# Antibody variants against the carrier domain of nonribosomal peptide synthetase vlms

The target is the carrier domain of nonribosomal peptide synthetase vlms from Lecanicillium sp.: GSCRTTLGKVAADIFEMNVETLDWDMSFIQMGGDSILAIDFIVRCRDEGIWVDMMDLLTVDTLAELADSIDEQN

The starting Fv, with its heavy chain (HC) and light chain (LC) each numbered sequentially: VH: QVQLQESGPGLVKPSETLSLTCTVSGFSVSKGQWHWVRQAPGKGLEWLGVIGGKGLTIYNTPFTSRLTISVDTSKNQFSLKLSSVTAADTAVYYCARSDIGLFLHWGQGTLVTVSS VL: EIVLTQSPDFQSVTPKEKVTITCRASQSVDAYLHWYQQKPDQSPKLLIKHASRLESGIPSRFSGSGSGTDFTLTINSLEAEDAATYYCQQSASALLTFGQGTKLEIK

Backbone model:
């Protein structure tokens, strides 16, 4: 479906958690993300054909909003 | 439709604080990424910084000591304060909304002149 | 800081000709490079996103190409209304930057 499947799998891998327990109302920063982990996230998403910009990843309020924004641009 | 409109004084004295407000309509300021970009007369665009809906900020390096961007959700506005201004801060100031790093919505711009 | 350098700074152009503007990044921005048009006394307008994707509503005479450090905006058959200043902008870094601009005028 939407990019949520990919974003969720990548986030779960990076934060070493179960994708089914991912809180989509948290931001990347709230989950413990930083600029180093952000680079990894962006590269993994791009390998799956999904464009994620660094500024958006670091400032978007929730992963759900990030996913929605990406889906709207595609 | 998302619309942005800048407001504030057009003249600011050197050493004082430049203060501008962007009023957002058609979208909640508590969501999205909100930017200030300026353009000195006859010059190019200069990105100043961004604030997310929950207050997360990133400021361009030259401005980290002088710039504050904030959000007022009750008025659906975000604002700029730039302290200790000089003539070099004379510019048209734009507020803008980004979506995945893209500046899709801009205000009309407001000229701020720094002069004694 | 990622510096974007455009070439040329200024170009006087004839309608219906092909115009090419370049943008060079000081380090790789992958394809996180976007192009804007700004007409006098107006705010900027997005033309091309992610190096080569035409924004909805933009005429097909505009195209973009490149990745990494070297990017090109092309106007295949210039129209008088295309007289404007053009900016590239990168979003690969959290610190967003614009190129210095390229001003196109009609001969």
């Amino acid at each position: 479906g939407s990019c949520r499947t990919t974003l969720g799998k990548v986030a779960a891998d990076i934060f070493e958690m179960n994708v089914e327990t991912l809180d989509w109302d948290m931001s990347f920063i709230q989950m413990g993300g930083d600029s180093i982990l952000a680079i990894d996230f962006i590269v993994r998403c791009r390998d799956e054909g999904i464009w994620v910009d660094m500024m958006d990843l670091l400032t978007v309020d929730t992963l759900a909003e990030l996913a929605d924004s990406i889906d709207e641009q595609n | 439709q998302v619309q942005l409109q800048e407001s504030g004084p057009g003249l600011v004295k050197p050493s004082e604080t430049l203060s501008l407000t962007c009023t957002v309509s058609g979208f909640s300021v508590s969501k999205g990424q909100w930017h200030w970009v300026r353009q000195a007369p006859g010059k190019g665009l200069e990105w100043l910084g961004v604030i997310g809906g929950k207050g997360l900020t990133i400021y361009n390096t030259p401005f980290t000591s002088r710039l504050t961007i904030s959000v007022d959700t009750s008025k659906n506005q975000f604002s700029l304060k730039l302290s200790s201004v000089t003539a070099a801060d004379t510019a048209v100031y734009y507020c803008a909304r980004s979506d995945i790093g893209l500046f899709l919505h801009w205000g009309q711009g407001t000229l701020v002149t720094v002069s004694s | 800081e990622i510096v974007l350098t455009q070439s040329p700074d200024f170009q006087s152009v004839t309608p219906k000709e092909k115009v090419t503007i370049t943008c060079r990044a000081s380090q790789s921005v992958d394809a996180y490079l976007h192009w804007y048009q700004q007409k006098p006394d107006q705010s900027p307008k997005l033309l091309i996103k992610h190096a080569s994707r035409l924004e909805s509503g933009i005429p097909s005479r505009f195209s973009g190409s490149g990745s990494g450090t070297d990017f090109t905006l092309t106007i295949n058959s210039l129209e008088a209304e295309d007289a404007a200043t053009y900016y590239c902008q990168q979003s690969a870094s959290a610190l967003l930057t614009f190129g210095q601009g390229t001003k196109l005028e009609i001969k």

All structures and outcomes here are computed rather than measured, so they are plausible but unverified predictions.

## Round 1

G to R at position 101 of the HC: likely a far poorer binder than the starting design, our first reference. HC G101, in CDR-H3, hydrogen bonds through its backbone to target D56. Arginine might seem a natural partner for that acid, but the variant has no reliable docking. The loop probably lies too close to the target to fit a long side chain.

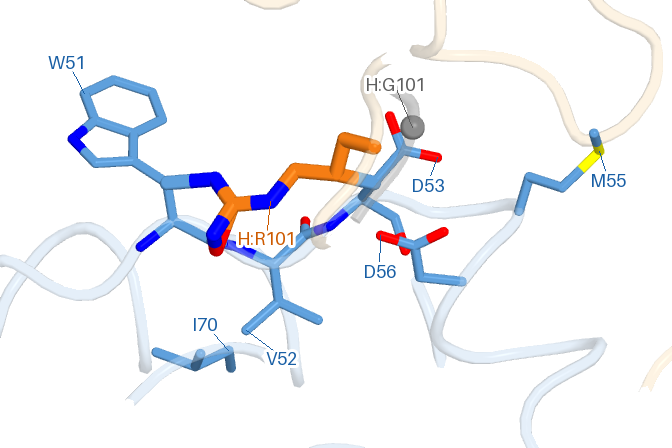
G to R at HC position 101, with the old residue gray, the new one orange, and target residues including D53, M55 and D56 blue. Each close-up shows one of several predicted models, with close polar atoms joined by dashes; only those that persist from model to model count as bonds in the text.

## Round 2

The predicted effect on binding of G to E at HC position 101, with A to V at LC position 31, is strongly negative. In the reference, the glycine bonds to target D56 and the alanine rests against target W51. The variant cannot be placed with confidence. Glutamate would bring bulk and negative charge to an acidic patch, though the valine may also contribute.

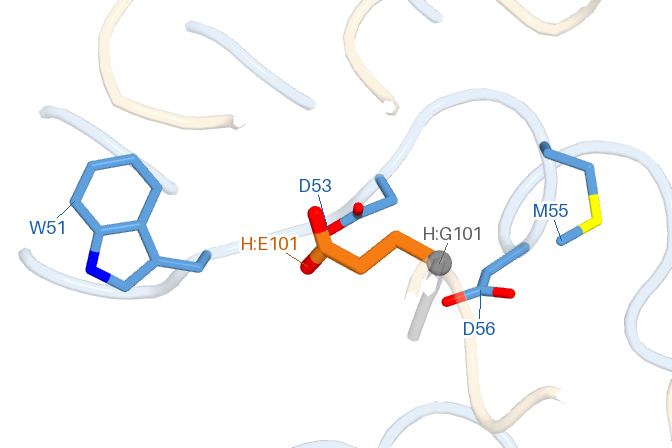
G to E at HC position 101, laid onto the reference pose beside target W51, D53, M55 and D56.

## Round 3

According to the prediction, the variant with R to E at LC position 53 binds far better than the reference. This CDR-L2 arginine hydrogen bonds to target N74, whereas the glutamate only grazes target W51. The contacts do not explain the gain, and neither does overall charge, since the target is already acidic. The substitution is carried forward in the new reference.

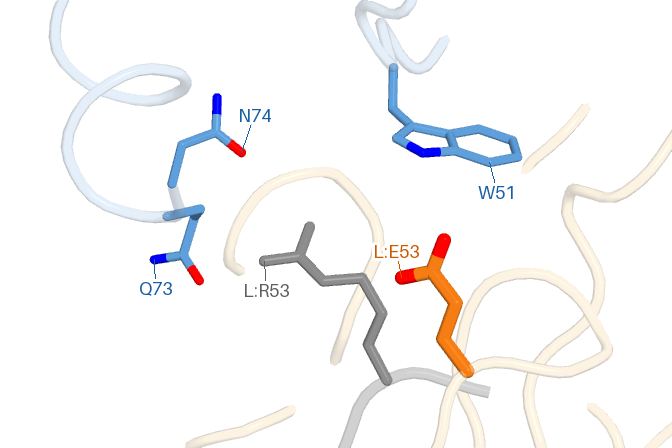
R to E at LC position 53, near target W51, Q73 and N74.

## Round 4

K to R at position 54 and D to H at position 99, both in the HC: likely a much weaker binder than the reference. Arginine reproduces the lysine's backbone hydrogen bond and packing with target D61. Histidine keeps the aspartate's packing on target Q73, adds packing on S69 and hydrogen bonds to both, but neighbouring HC I100 loses touch with target S69. The ring may displace that neighbour, although neither substitution is tested alone.

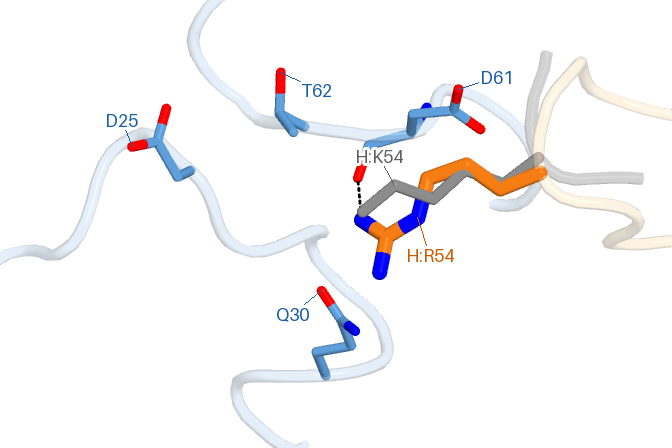
K to R at HC position 54, with target D25, Q30, D61 and T62.

## Round 5

The modelled effect on binding of S to M at HC position 98, with H to I at LC position 50, is sharply negative. The serine sits at the fringe of target M55 and D56, and the histidine lies against target W51. No convincing complex emerges for the variant. Methionine may crowd CDR-H3, or branched isoleucine may fit the tryptophan less well than a flat ring does.

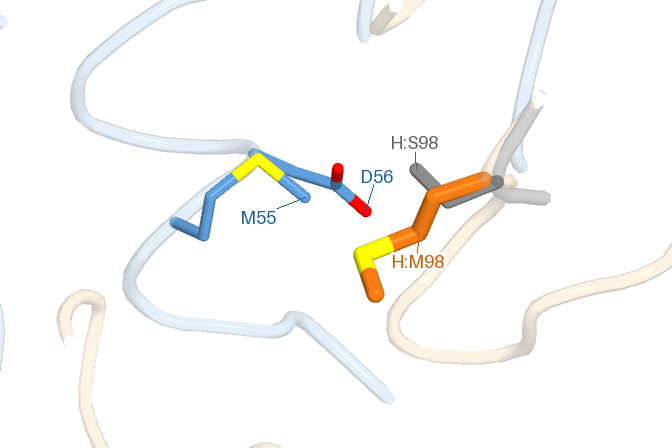
S to M at HC position 98, overlaid on the reference pose near target M55 and D56.

## Round 6

The variant with G to N at HC position 53 and D to P at HC position 99 is predicted to bind far worse than the reference. Where the glycine hardly reaches target T59 and D61, asparagine packs against D61 and hydrogen bonds to E65. Proline shifts the packing at its position from target Q73 to S69.

HC R97 gains a salt bridge to target E72 and LC H50 a hydrogen bond to target W51, while HC Q33 comes away from target M55. The new polar contacts may not repay the lost packing, or the cost of stiffening the loops.

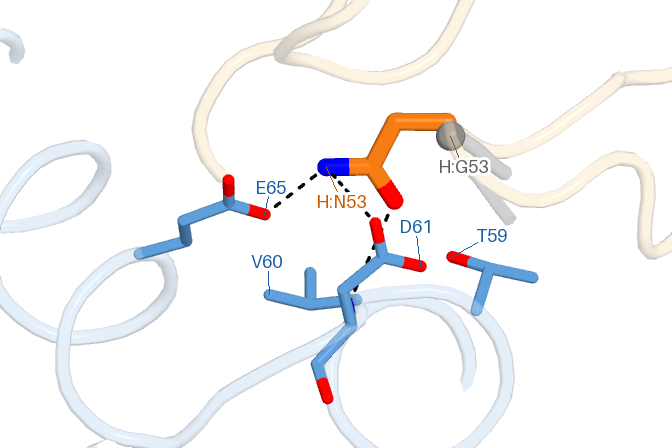
G to N at HC position 53, with target T59, V60, D61 and E65.

## Round 7

Q to I at position 33 of the HC: likely a far poorer binder than the reference. This CDR-H1 glutamine leans on target M55, so a hydrophobic replacement looks reasonable, yet the variant finds no dependable pose. Isoleucine branches close to the backbone and has no polar tip, which suggests that the site prefers a longer, flexible side chain with a polar end.

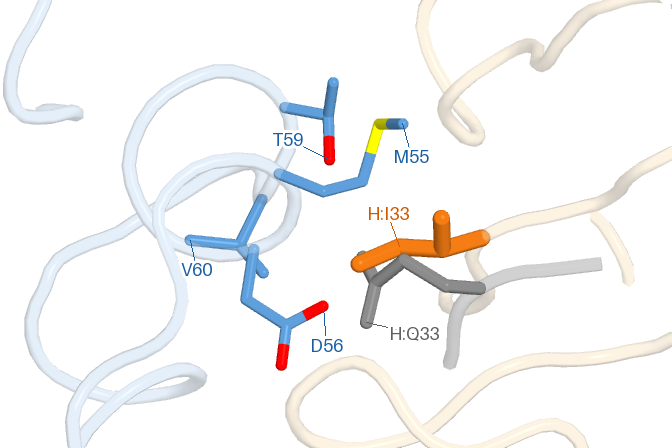
Q to I at HC position 33, facing target M55, D56, T59 and V60.

## Round 8

The expected effect on binding of K to Y at HC position 54, with H to I at LC position 50, is strongly negative. The original residues contact target D61 and W51 respectively, and the variant's placement is uncertain. The same isoleucine appears in round 5, which casts suspicion on it, but each time it has a companion that could be responsible.

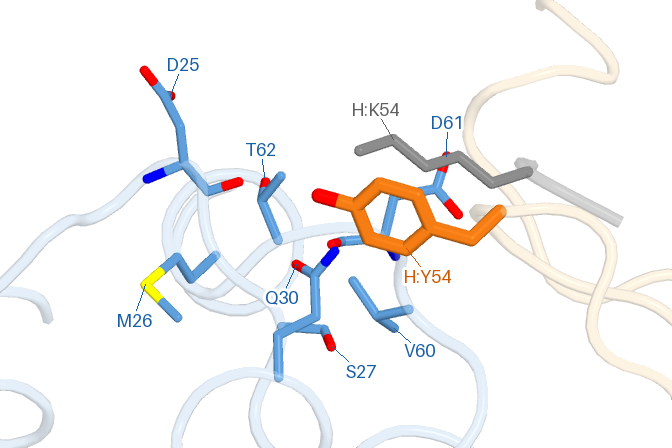
K to Y at HC position 54, laid onto the reference pose near target residues including Q30, D61 and T62.

## Round 9

By the prediction, the variant with S to F at LC position 93 binds much worse than the reference. Either residue at this CDR-L3 position merely brushes target M54, so the ring gains no real packing. Elsewhere, LC S91 settles against target D53 and HC D99 comes close to the like charge of target E72. That repulsion may contribute, but the contacts hardly explain so large a loss.

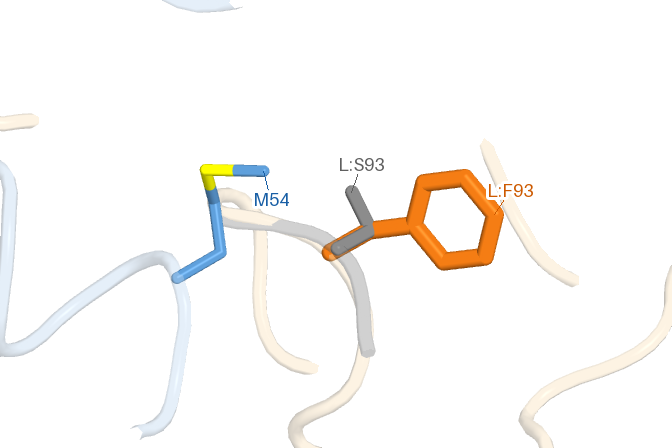
S to F at LC position 93, beside target M54.

## Round 10

V to Y at HC position 50 and H to Y at LC position 50: likely a far weaker binder than the reference. The valine meets target M55 and the histidine target W51. With both tyrosines present, no clear binding mode is predicted. Either larger ring could overfill a site that is already snug.

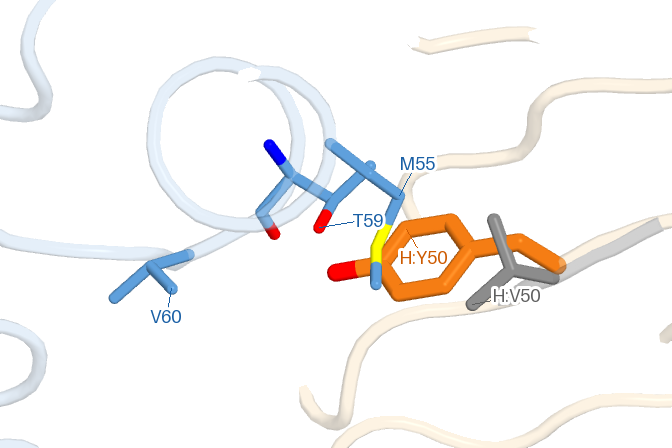
V to Y at HC position 50, superimposed on the reference pose with target M55, T59 and V60.

## Round 11

The predicted effect on binding of S to N at HC position 30 is neutral. Both residues only skim target D61 from CDR-H1, and exchanging small polar side chains at the rim presumably changes little. The reference keeps its serine.

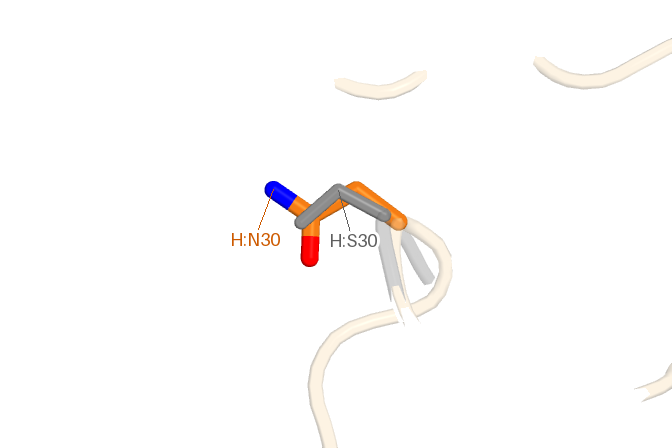
S to N at HC position 30, with no target residue close enough to be drawn.

## Round 12

The variant with I to P at HC position 100 and Y to F at LC position 32 is computed to bind far worse than the reference. The isoleucine lies across target S69, I70 and Q73. The tyrosine nestles among target I42, W51, V52 and D53 and hydrogen bonds to the V52 backbone. The variant has no trustworthy pose. Proline removes a backbone NH and phenylalanine a hydroxyl, so either could cost a hydrogen bond that positions its loop.

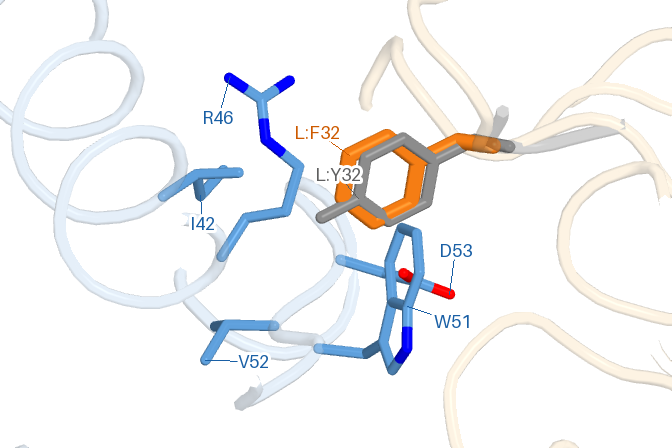
Y to F at LC position 32, among target I42, R46, W51, V52 and D53.

## Round 13

D to P at position 99 of the HC, this time alone: likely a poorer binder than the reference. Proline keeps the packing on target Q73 and adds a backbone hydrogen bond to target S69. HC Q33 reaches target V60, HC R97 pairs with target E72, and LC K49 bonds to target Q73.

These gains do not explain a loss, which may instead reflect strain in CDR-H3. The drop is smaller than in round 6, suggesting that the asparagine at HC position 53 adds a cost there.

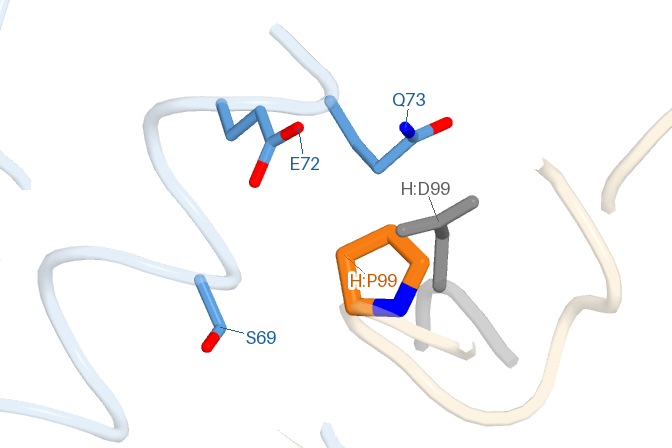
D to P at HC position 99, with target S69, E72 and Q73.

## Round 14

The modelled effect on binding of K to G at HC position 54, with I to H at HC position 100, is strongly negative. Glycine keeps the backbone bond to target D61 but gives up the lysine's packing. Histidine covers target S69, I70 and Q73 as isoleucine does, and hydrogen bonds to D56, S69 and Q73.

Although HC W47 now touches target M55, HC Q33 leaves it, HC G101 loses its bond to target D56, and LC Y32 lifts off target D53. HC D99 also approaches the like charge of target D56. A good local fit seems to come at the expense of the wider interface, though the two substitutions cannot be separated.

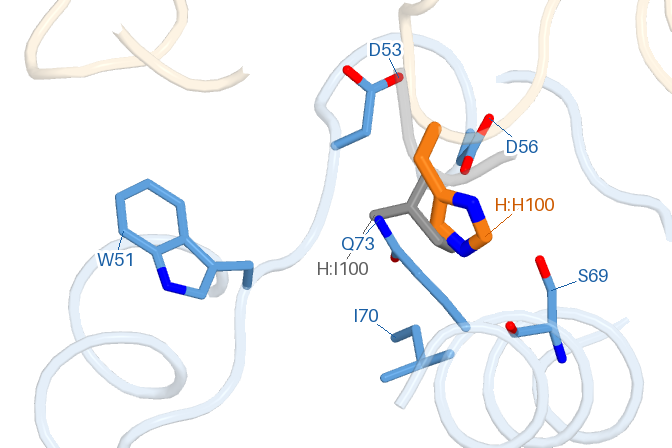
I to H at HC position 100, with target residues including D56, S69, I70 and Q73.

## Round 15

According to the prediction, the variant with I to Q at HC position 58 and Y to I at LC position 32 binds far worse than the reference. HC I58 sits against target T59, and LC Y32 fills the site around target W51 and V52. The variant does not dock convincingly. Glutamine makes a nonpolar contact polar, while isoleucine lacks the tyrosine's ring and hydroxyl, and either could account for the loss.

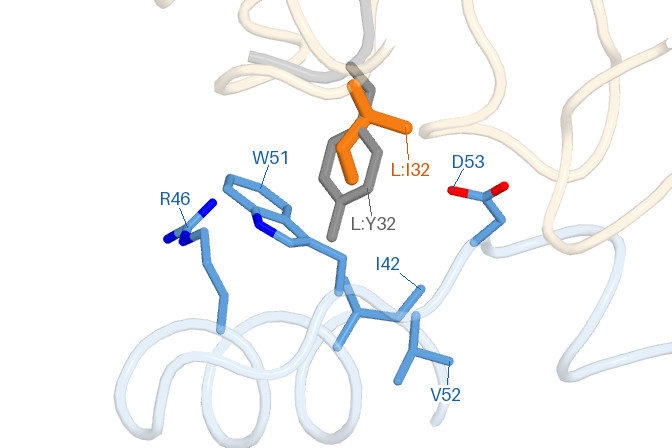
Y to I at LC position 32, with target I42, R46, W51, V52 and D53.

## Round 16

Q to R at position 33 and D to V at position 99, both in the HC: likely a far better binder than the reference. Arginine keeps the glutamine's contact with target M55, extends along T59 and V60, forms salt bridges with D56 and E65, and hydrogen bonds to S69. Its aliphatic stem and charged tip appear well matched to a nonpolar patch bordered by acids. Valine packs against target S69 and E72 instead of Q73, and removes a negative charge from that acidic neighbourhood.

HC R97 now pairs with target E72, and HC L102 meets target Q73. The backbone bond of HC G101 moves from target D56 to D53, which loses its bond to LC S91. Better charge complementarity is a plausible explanation, but the credit belongs to the pair, and both enter the new reference.

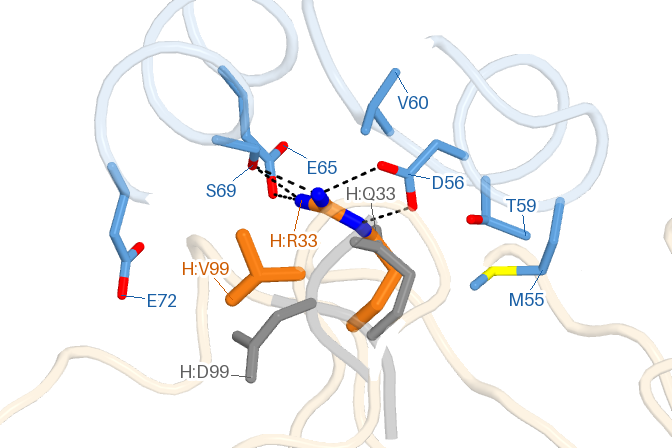
Q to R at HC position 33 and D to V at HC position 99, with target residues including M55, D56, E65, S69 and E72.

## Round 17

The expected effect on binding of G to N at HC position 32, with E to R at LC position 55, is neutral. A glancing contact between HC G32 and target E65 becomes a backbone hydrogen bond. The arginine gives up the glutamate's bond to target Q73 and finds no lasting partner, while HC V99, HC L104 and LC K49 pick up contacts with that glutamine. Gains and losses may cancel, and neither substitution is kept.

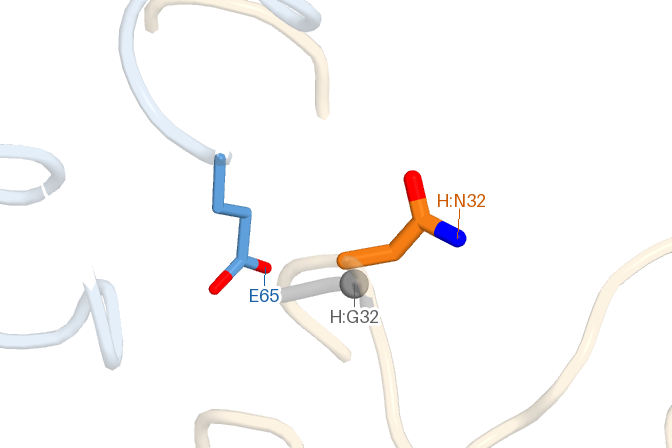
G to N at HC position 32, beside target E65.

## Round 18

The variant with G to Y at HC position 101 and E to L at LC position 53 is predicted to bind far worse than the reference. In this reference, the glycine backbone bonds to target D53 and the glutamate to target W51. No reliable complex is found for the variant. Leucine cannot make the glutamate's hydrogen bond, and tyrosine probably meets the crowding inferred in round 1.

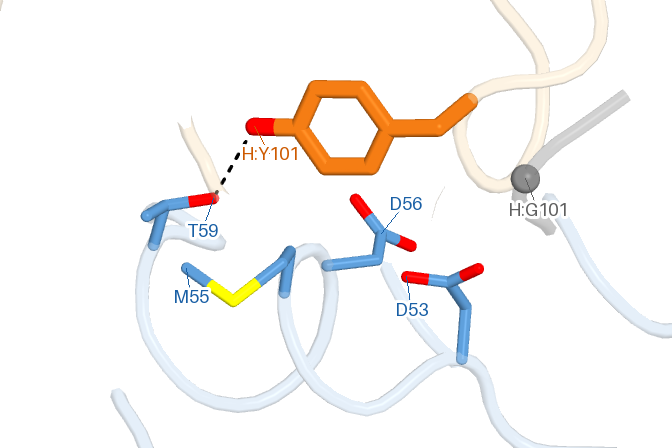
G to Y at HC position 101, near target D53, M55, D56 and T59.

## The best design and what the target wants

The round 16 design ranks highest and is predicted to bind far better than the start. It carries R to E at LC position 53, Q to R at HC position 33 and D to V at HC position 99.

Its sequence is: VH: QVQLQESGPGLVKPSETLSLTCTVSGFSVSKGRWHWVRQAPGKGLEWLGVIGGKGLTIYNTPFTSRLTISVDTSKNQFSLKLSSVTAADTAVYYCARSVIGLFLHWGQGTLVTVSS VL: EIVLTQSPDFQSVTPKEKVTITCRASQSVDAYLHWYQQKPDQSPKLLIKHASELESGIPSRFSGSGSGTDFTLTINSLEAEDAATYYCQQSASALLTFGQGTKLEIK

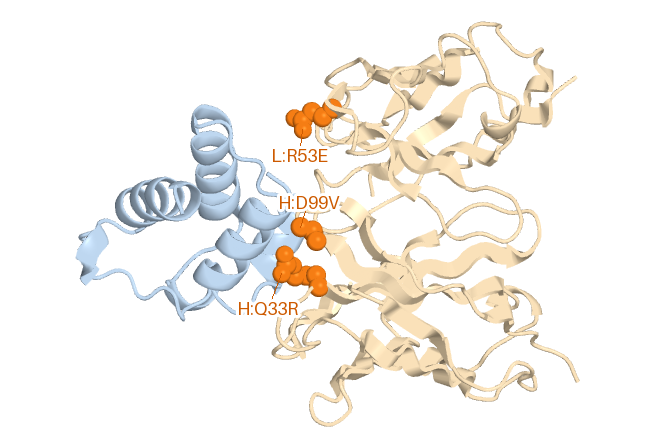
The whole final complex, with the target pale blue, the binder pale orange and the side chains that differ from the start as orange spheres.

The predictions favor a binder that packs around target M55 and W51 while answering the nearby acids. On the HC, that means a long, positive R33 reaching target D56 and E65, together with a small, nonpolar V99 and with R97 facing target E72. HC H35, HC V50 and LC L96 surround target M55, HC I58 covers target L58 and T59, and HC K54 holds target D61. In CDR-H3, the favored arrangement has aliphatic I100 against the target helix and glycine at position 101, where the backbone makes the contact.

Around target W51, the predictions favor glutamate over arginine at LC position 53. They also favor keeping the polar rings of LC Y32 and LC H50, though that evidence comes from paired substitutions.

They disfavor bulk at HC position 101, isoleucine at HC position 33, proline at HC position 99 and phenylalanine at LC position 93. Extra hydrogen bonds alone are a poor guide to predicted binding, especially when they come with lost packing elsewhere.